# A minibinder against a response regulator from Actinomycetota

The binder covered a largely hydrophobic surface of an Actinomycetota response regulator transcription factor, formed by a β-strand, neighbouring helices and loops bearing charged residues. The 64-residue starting design laid a helix against this surface and paired its second strand with the target's. All structures and outcomes here were computed rather than measured, and real binding may differ.

Target sequence: GRRGDLRSHAPGLPGEELVRLIRERDQDTPIIVISARTAASDKVDLLKLGADDYLAKPFDLDELLARIEVQLRHHGRSSAIATSNDGVLRFRDWTLDPQARVFCAAGAQLALTRIEFNIMEILMRHPKRVFTKQELFEQAWGEPYAADDNTVNVHVSNIRSKLKASGTDGYLKTVWGMGFKLVE

Starting binder: SAEEEARRLYRIVAPKAREVSRAQGNPDVTVEVMVVPAPDEKTPGDAMIIRLPPRVPASEARRR

Modelled complex:
């Protein structure tokens, strides 16, 4: 077959639109953007559209390979499979099924990206605990916290935006100076 | 060229992605490197987007 999938895109289609189009059909596939754009707003925009990670040019090849390894890591779901009666996590009007990778808010299924789902699972397994950005990053991405501090904030913001339609975005709170928690 | 840069990156990334996926017991992945042309002169160089989609099983990719 093919040696891999090398593609050129039509002129005039910006990277942001490509990420948006991919995410309309595929919430699970990891997406890493590599770009010479250095403005923080450009990085935030791509992450808001659903890119999992961003790497500025010029980049260290070893750093890229490490980020790919993290994106392929399976460890985010490893600890809880055997203990629950049906494995489904429940918090107020939320349900999360780790096996089917389905999240529902107020009876409506939401399309979460892989990282967004991992963050929700972490929070819902310990609904009374405050998680720091470092803890969420390390558990959801599976790598030591050395990334941009803003990455977790962007993913949490995306989650809140998706929760607004169900009216449950208030279940997830920022704890000033500490991190994030669920509110009963 | 942008295509040459993307092909070079693919050749480096694809073996590593397969190695990592296999070692962790994850489903096989393919690697797609997509070139996004720079939108204007103030943005130096082309951007690239790397996707790691699941590999289509051999039975689906070709009739067995």
């Amino acid at each position: 077959g093919r040696r891999g999938d090398l593609r050129s895109h039509a002129p005039g289609l910006p990277g942001e639109e490509l990420v948006r189009l991919i995410r309309e059909r595929d919430q699970d596939t990891p997406i890493i953007v590599i770009s010479a754009r250095t403005a923080a707003s450009d990085k935030v925009d791509l992450l808001k559209l659903g890119a999992d990670d961003y790497l500025a040019k010029p980049f260290d090849l070893d750093e890229l390979l490490a980020r790919i390894e993290v994106q392929l890591r399976h460890h985010g779901r490893s600890s809880a499979i055997a203990t629950s009666n049906d494995g489904v996590l429940r918090f107020r009007d939320w349900t999360l099924d780790p096996q089917a990778r389905v999240f529902c808010a107020a009876g409506a299924q939401l399309a979460l990206t892989r990282i967004e789902f991992n963050i929700m699972e972490i929070l819902m397994r310990h609904p009374k605990r405050v998680f720091t950005k470092q803890e969420l990053f390390e558990q959801a991405w599976g790598e030591p916290y050395a990334a941009d501090d803003n990455t977790v904030n962007v993913h949490v913001s995306n989650i809140r935006s998706k929760l607004k339609a169900s009216g449950t975005d208030g279940y997830l709170k920022t704890v000033w100076g500490m991190g994030f928690k669920l509110v009963e | 060229s942008a295509e040459e840069e993307a092909r070079r990156l693919y050749r480096i990334v694809a073996p590593k992605a397969r190695e990592v996926s296999r070692a962790q017991g994850n489903p096989d992945v393919t690697v797609e490197v997509m070139v996004v042309p720079a939108p204007d002169e103030k943005t130096p160089g082309d951007a690239m987007i790397i996707r790691l989609p699941p590999r289509v099983p051999a039975s689906e990719a070709r009739r067995r």

Each mutant carried two binder substitutions and was compared with the running best, initially the starting design.

## 1. E5P and I50G

E5P with I50G was predicted to impair binding severely, and no reliable pose emerged. The binder's helical E5 had formed a salt bridge with target K57, while its strand residue I50 had paired with target I32 and packed against I34 and L64. Proline can disrupt a helix and glycine a strand, so either could have been responsible.

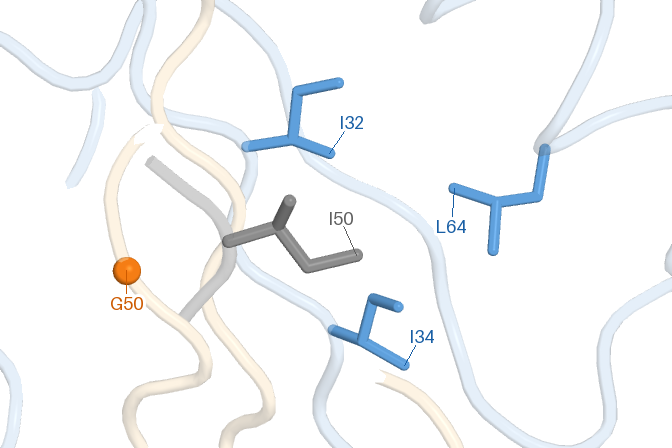
I50G laid onto the earlier pose near target I32, I34 and L64, with the old side chain gray, the new orange and target residues blue. These views use one predicted model apiece and draw its polar contacts as dashes; the text follows the consensus of the predictions, so the two can differ.

## 2. V36A and D46P

With V36A and D46P, predicted binding went up. In the binder's first strand, A36 only grazed target P14 and G15, where valine had packed, and loop residue P46 kept the backbone hydrogen bond to target K57. The contacts did not explain the gain, although proline may have stiffened the loop. Both substitutions were carried forward.

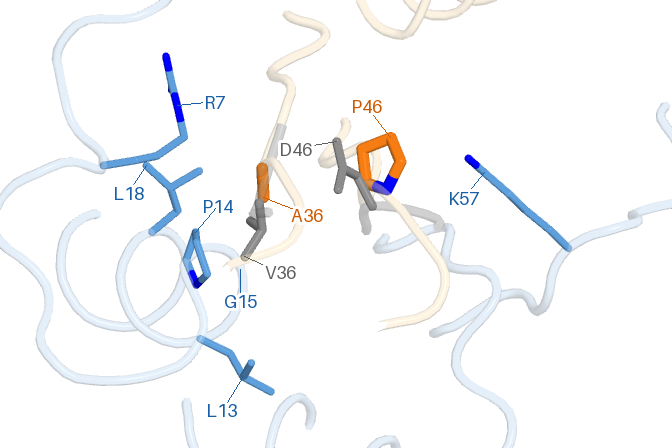
V36A and D46P with target P14, G15, L18 and K57.

## 3. V33T and P37L

Edited by V33T and P37L, the binder was expected to bind far less strongly and had no dependable pose. Its strand residue V33 had made no stable target contact, and loop residue P37 had only brushed target P14. Such sparse contacts suggested damage to the binder's own fold instead.

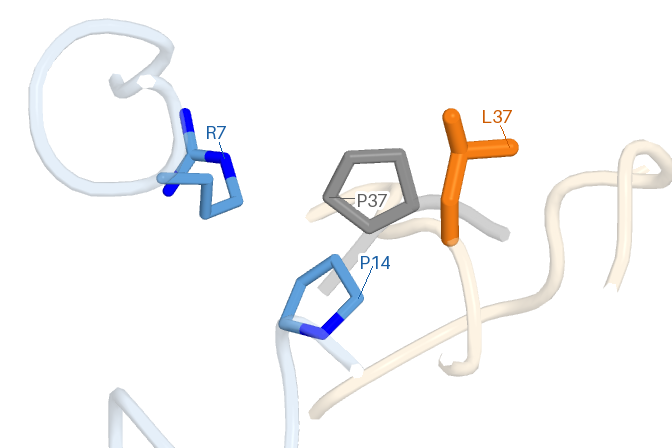
P37L laid onto the earlier pose near target R7 and P14.

## 4. A17V and M48I

A17V and M48I, placed in the running best, left predicted binding about where it was. The larger V17 reached from the binder's helix to pack on target L72, and strand residue I48 retained backbone pairing with target I34. The pose shifted, trading contacts elsewhere, and neither substitution was kept.

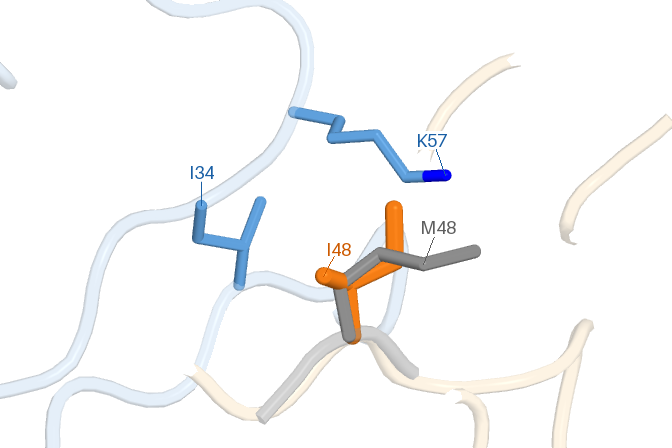
M48I with target I34 and K57.

## 5. E3G and I49A

E3G with I49A greatly weakened predicted binding. Binder position 3, in the helix, had no steady target contact before or after. Strand residue I49 had packed on target G15 and L18, whereas alanine scarcely reached target I31 in a shifted pose. Lost hydrophobic bulk was the likelier cause.

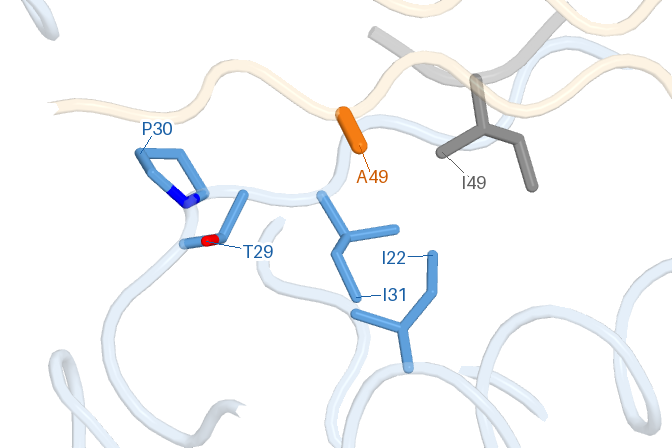
I49A, with the old binder laid onto the new pose, near target I22, T29, P30 and I31.

## 6. A47Y and M48V

With A47Y and M48V, computed binding stayed roughly level. In the binder's second strand, A47 had hardly touched the target, but tyrosine packed across target V33, S35 and L46 and hydrogen-bonded to E16 and R37. Binder V48 preserved strand pairing, while the bond to target K57 disappeared. The extra contacts brought no net advantage, and the running best stood.

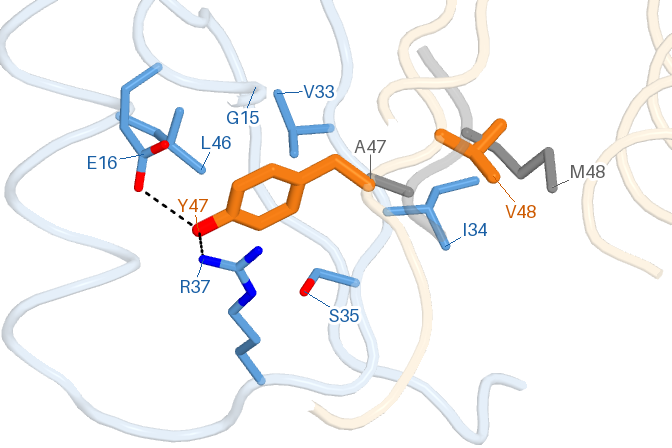
A47Y and M48V with target E16, V33, I34, S35, R37 and L46.

## 7. I12M and V20R

Given I12M and V20R, both in its helix, the binder was predicted to bind less strongly. M12 packed on target L61 as isoleucine had. R20 gained a salt bridge to target E69 but lost valine's packing on L72, possibly a poor exchange of buried hydrophobic contact for an exposed ion pair.

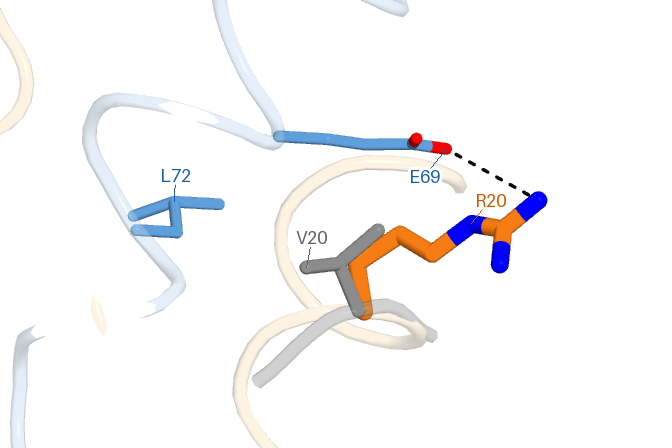
V20R with target E69 and L72.

## 8. P46W and I49W

P46W and I49W, introduced into the running best, shifted predicted binding very unfavorably, leaving no credible pose. The binder's P46 had bonded through its backbone to target K57, and I49 had rested on target G15 and L18. Tryptophan may have been too large at position 49, though the loop change could also have contributed.

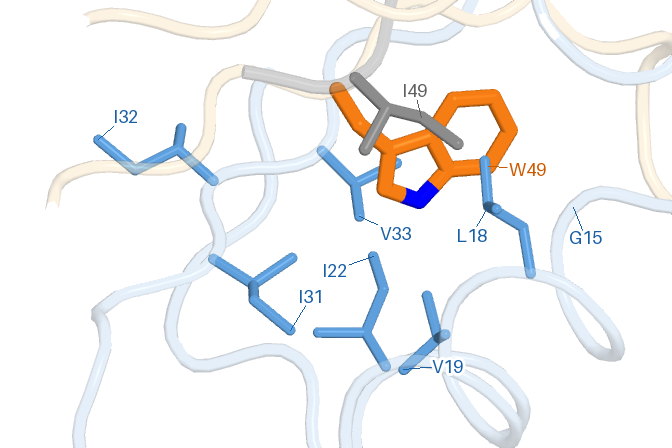
I49W with target G15, L18, V19, I22 and V33.

## 9. P39E and P54M

P39E with P54M was expected to impair binding. The binder's prolines had only skimmed target P14 and T29, respectively. Loop residue E39 formed a salt bridge with target R37, and strand residue M54 packed on target H75, but the pose shifted and binder P44 left target A36. The new contacts did not account for the decline.

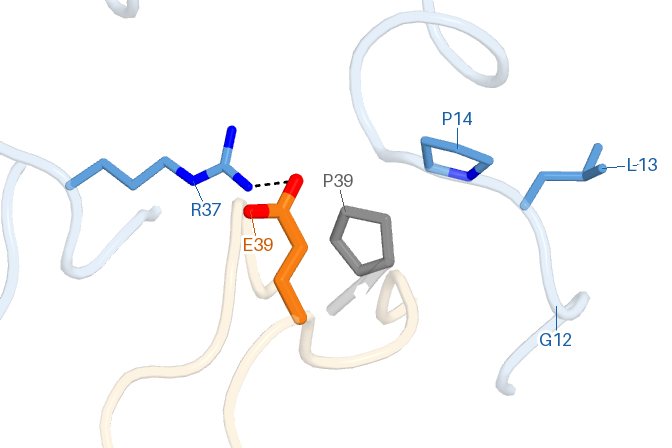
P39E with target G12, L13, P14 and R37.

## 10. Q24E and A47E

With Q24E and A47E, modelled binding rose, and the pose shifted. The binder's helical E24 kept glutamine's packing on target R73 and added hydrogen bonds to H74. Unlike the small alanine, E47 hydrogen-bonded to target S35 and formed a salt bridge with R37, despite the nearby like charge of E16. Both carboxylates plausibly suited their basic neighbours, and this mutant became the running best.

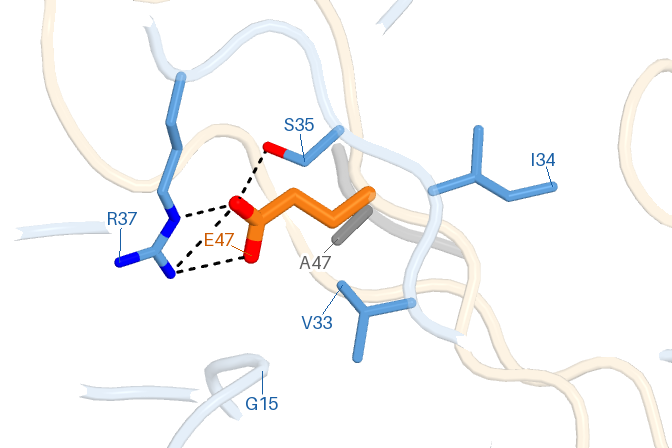
A47E with target V33, I34, S35 and R37.

## 11. K16H and T43D

Carrying K16H and T43D, the binder was expected to bind more weakly. Its helical H16 still packed on target L65 but lacked lysine's salt bridge to E69. Loop residue D43 lost threonine's packing on target A36 and R37, and the pose moved. Either loss could have mattered.

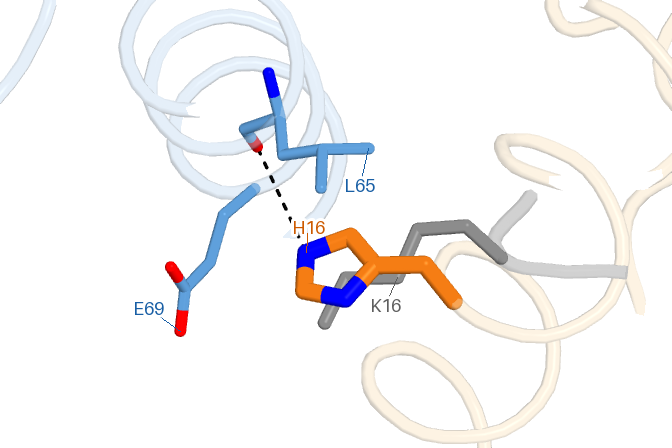
K16H with target L65 and E69.

## 12. E3G and E47Q

E3G and E47Q left the running best's predicted binding essentially unchanged and were not adopted. Binder G3 lost a contact with target A10. Binder Q47 gave up the salt bridge to target R37 and the repulsion from E16, kept the hydrogen bond to S35 and added one to D42. Charge therefore seemed dispensable here, and tolerance of E3G pointed further to I49A in mutant 5.

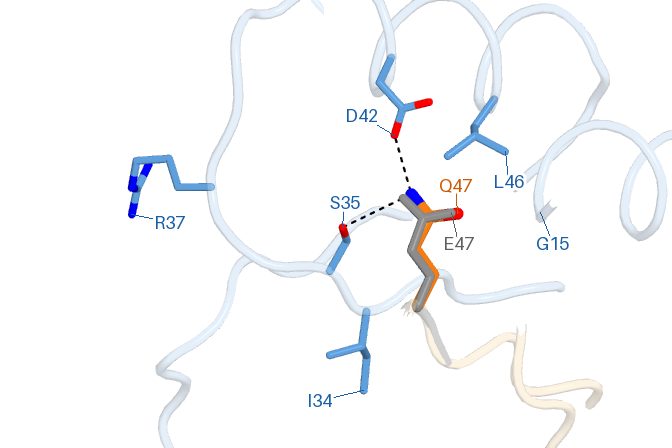
E47Q with target S35, R37, D42 and L46.

## 13. Y10F and E47L

Y10F with E47L was predicted to weaken binding. In a shifted pose, the binder's helical F10 packed on target R3 and L6, where tyrosine had met R7 and S8. Binder L47 packed on target V33, S35, R37 and L46 but could not reproduce glutamate's polar bonds. Each substitution removed a polar group, and their effects could not be separated.

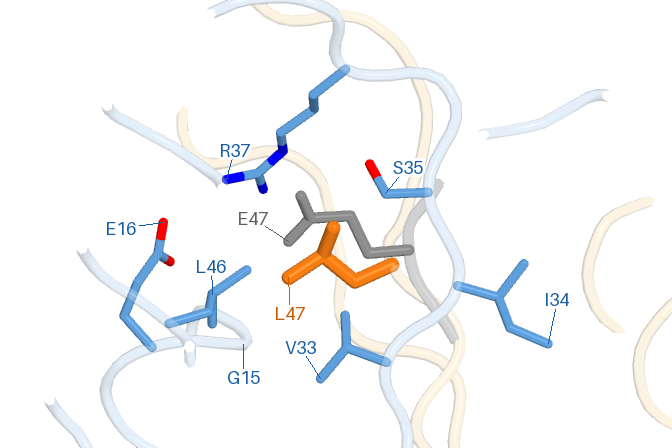
E47L with target V33, S35, R37 and L46.

## 14. P53Q and P54Q

With P53Q and P54Q, at the end of the binder's second strand, predicted binding increased. Packing on target L72 passed from P53 to Q54, whose predecessor had made only glancing contacts. A repulsion between binder R55 and target R114 also disappeared. That relief, or a freer backbone, may have helped, and both substitutions entered the running best.

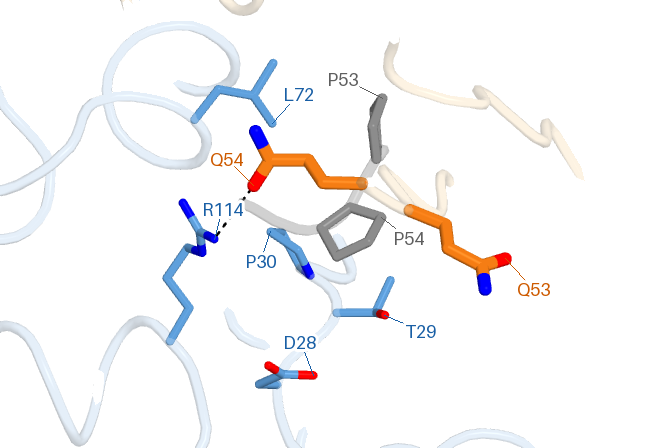
P53Q and P54Q with target T29, P30, L72 and R114.

## 15. N26Y and A38P

With N26Y and A38P in its loops, the binder was predicted to bind about as strongly. Y26 lost asparagine's hydrogen bond to target H74, and position 38 made no lasting target contact with either side chain. The lost bond appeared inessential, but neither substitution was retained.

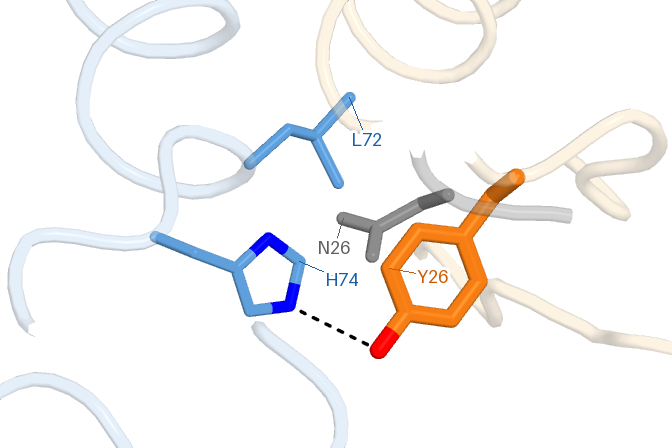
N26Y with target L72 and H74.

## 16. A38P and T43D

A38P and T43D, placed in the running best, shifted computed binding unfavorably. Binder P38 again made no steady contact, while D43 exchanged packing on target A36 and R37 for a position near the like-charged D42. Since A38P had just been tolerated and mutant 11 had also declined, T43D was the likelier cause.

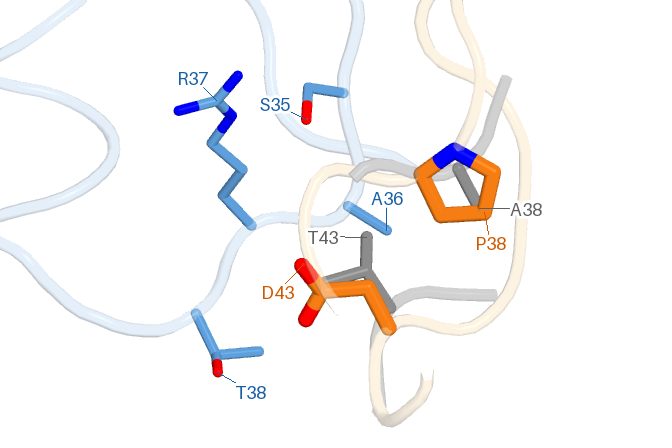
A38P and T43D with target S35, A36, R37 and T38.

## 17. K16F and N26Y

K16F with N26Y made little difference to predicted binding, and neither was kept. Binder F16 extended lysine's packing on target L65 to I68 and E69, while Y26 again lost the hydrogen bond to target H74. Position 16 apparently did not require a positive charge in this design.

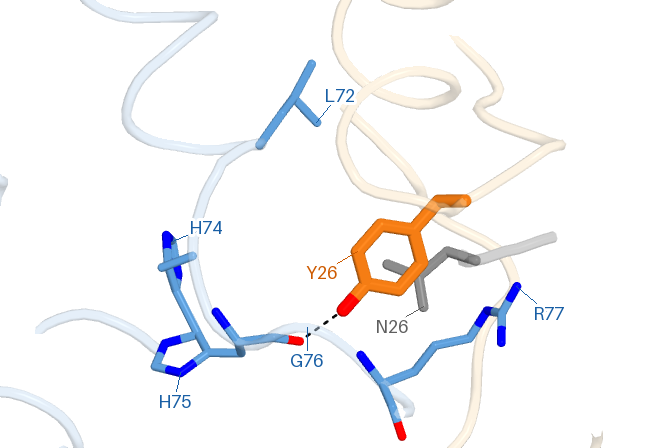
N26Y with target L72, H74, H75, G76 and R77.

## 18. E47F and R51Y

With E47F and R51Y, predicted binding fell sharply. Binder F47 replaced polar bonds to target S35 and R37 with packing, much as leucine had. In the same strand, Y51 kept arginine's packing on target I22 and T29, but the salt bridge to D26 became a hydrogen bond. Losing polar pairings at both positions may have compounded the cost.

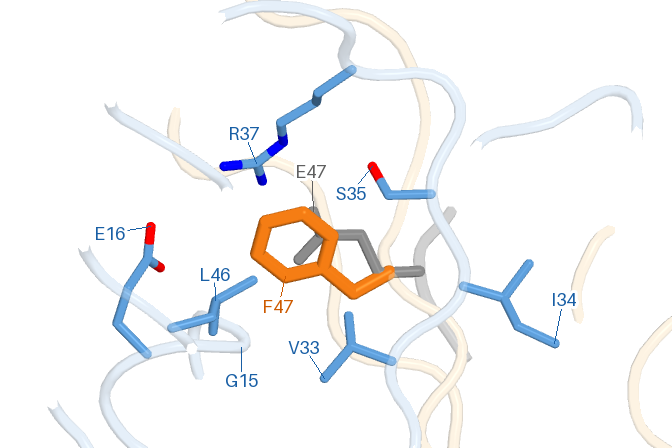
E47F with target E16, V33, S35, R37 and L46.

## What the target favored

Mutant 14 was the best design overall, combining Q24E, V36A, D46P, A47E, P53Q and P54Q. It had a confidently modelled interface and was predicted to bind far better than the start.

Final binder: SAEEEARRLYRIVAPKAREVSRAEGNPDVTVEVMVAPAPDEKTPGPEMIIRLQQRVPASEARRR

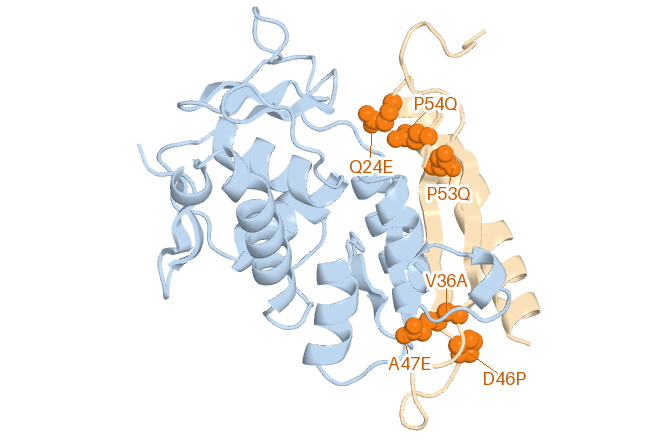
The final complex, with the target pale blue, the binder pale orange and side chains differing from the start as orange spheres.

The predictions favored an intact binder strand, with M48, I50 and L52 pairing through their backbones with target I34, I32 and P30. Medium-sized hydrophobic side chains suited the core: binder I49 against target L18, V19 and V33, I50 against I34 and L64, and helical L9, I12, V13 and V20 along target F59, L61, L65, I68 and L72.

At the rim, they favored binder E24 near target H74 and R77, glutamate or glutamine at position 47 beside target S35, T43 against target A36 and R37, and R51 opposite target D26. The P53Q/P54Q and V36A/D46P pairs were also preferred, for less certain reasons.

Although every substitution was tested with a partner, the predictions argued against shrinking the binder's I49 or I50, tryptophan at 49, aspartate at 43, arginine at 20, purely hydrophobic replacements for E47, and changes likely to disrupt its fold. Added contacts or salt bridges alone did not reliably improve predicted binding.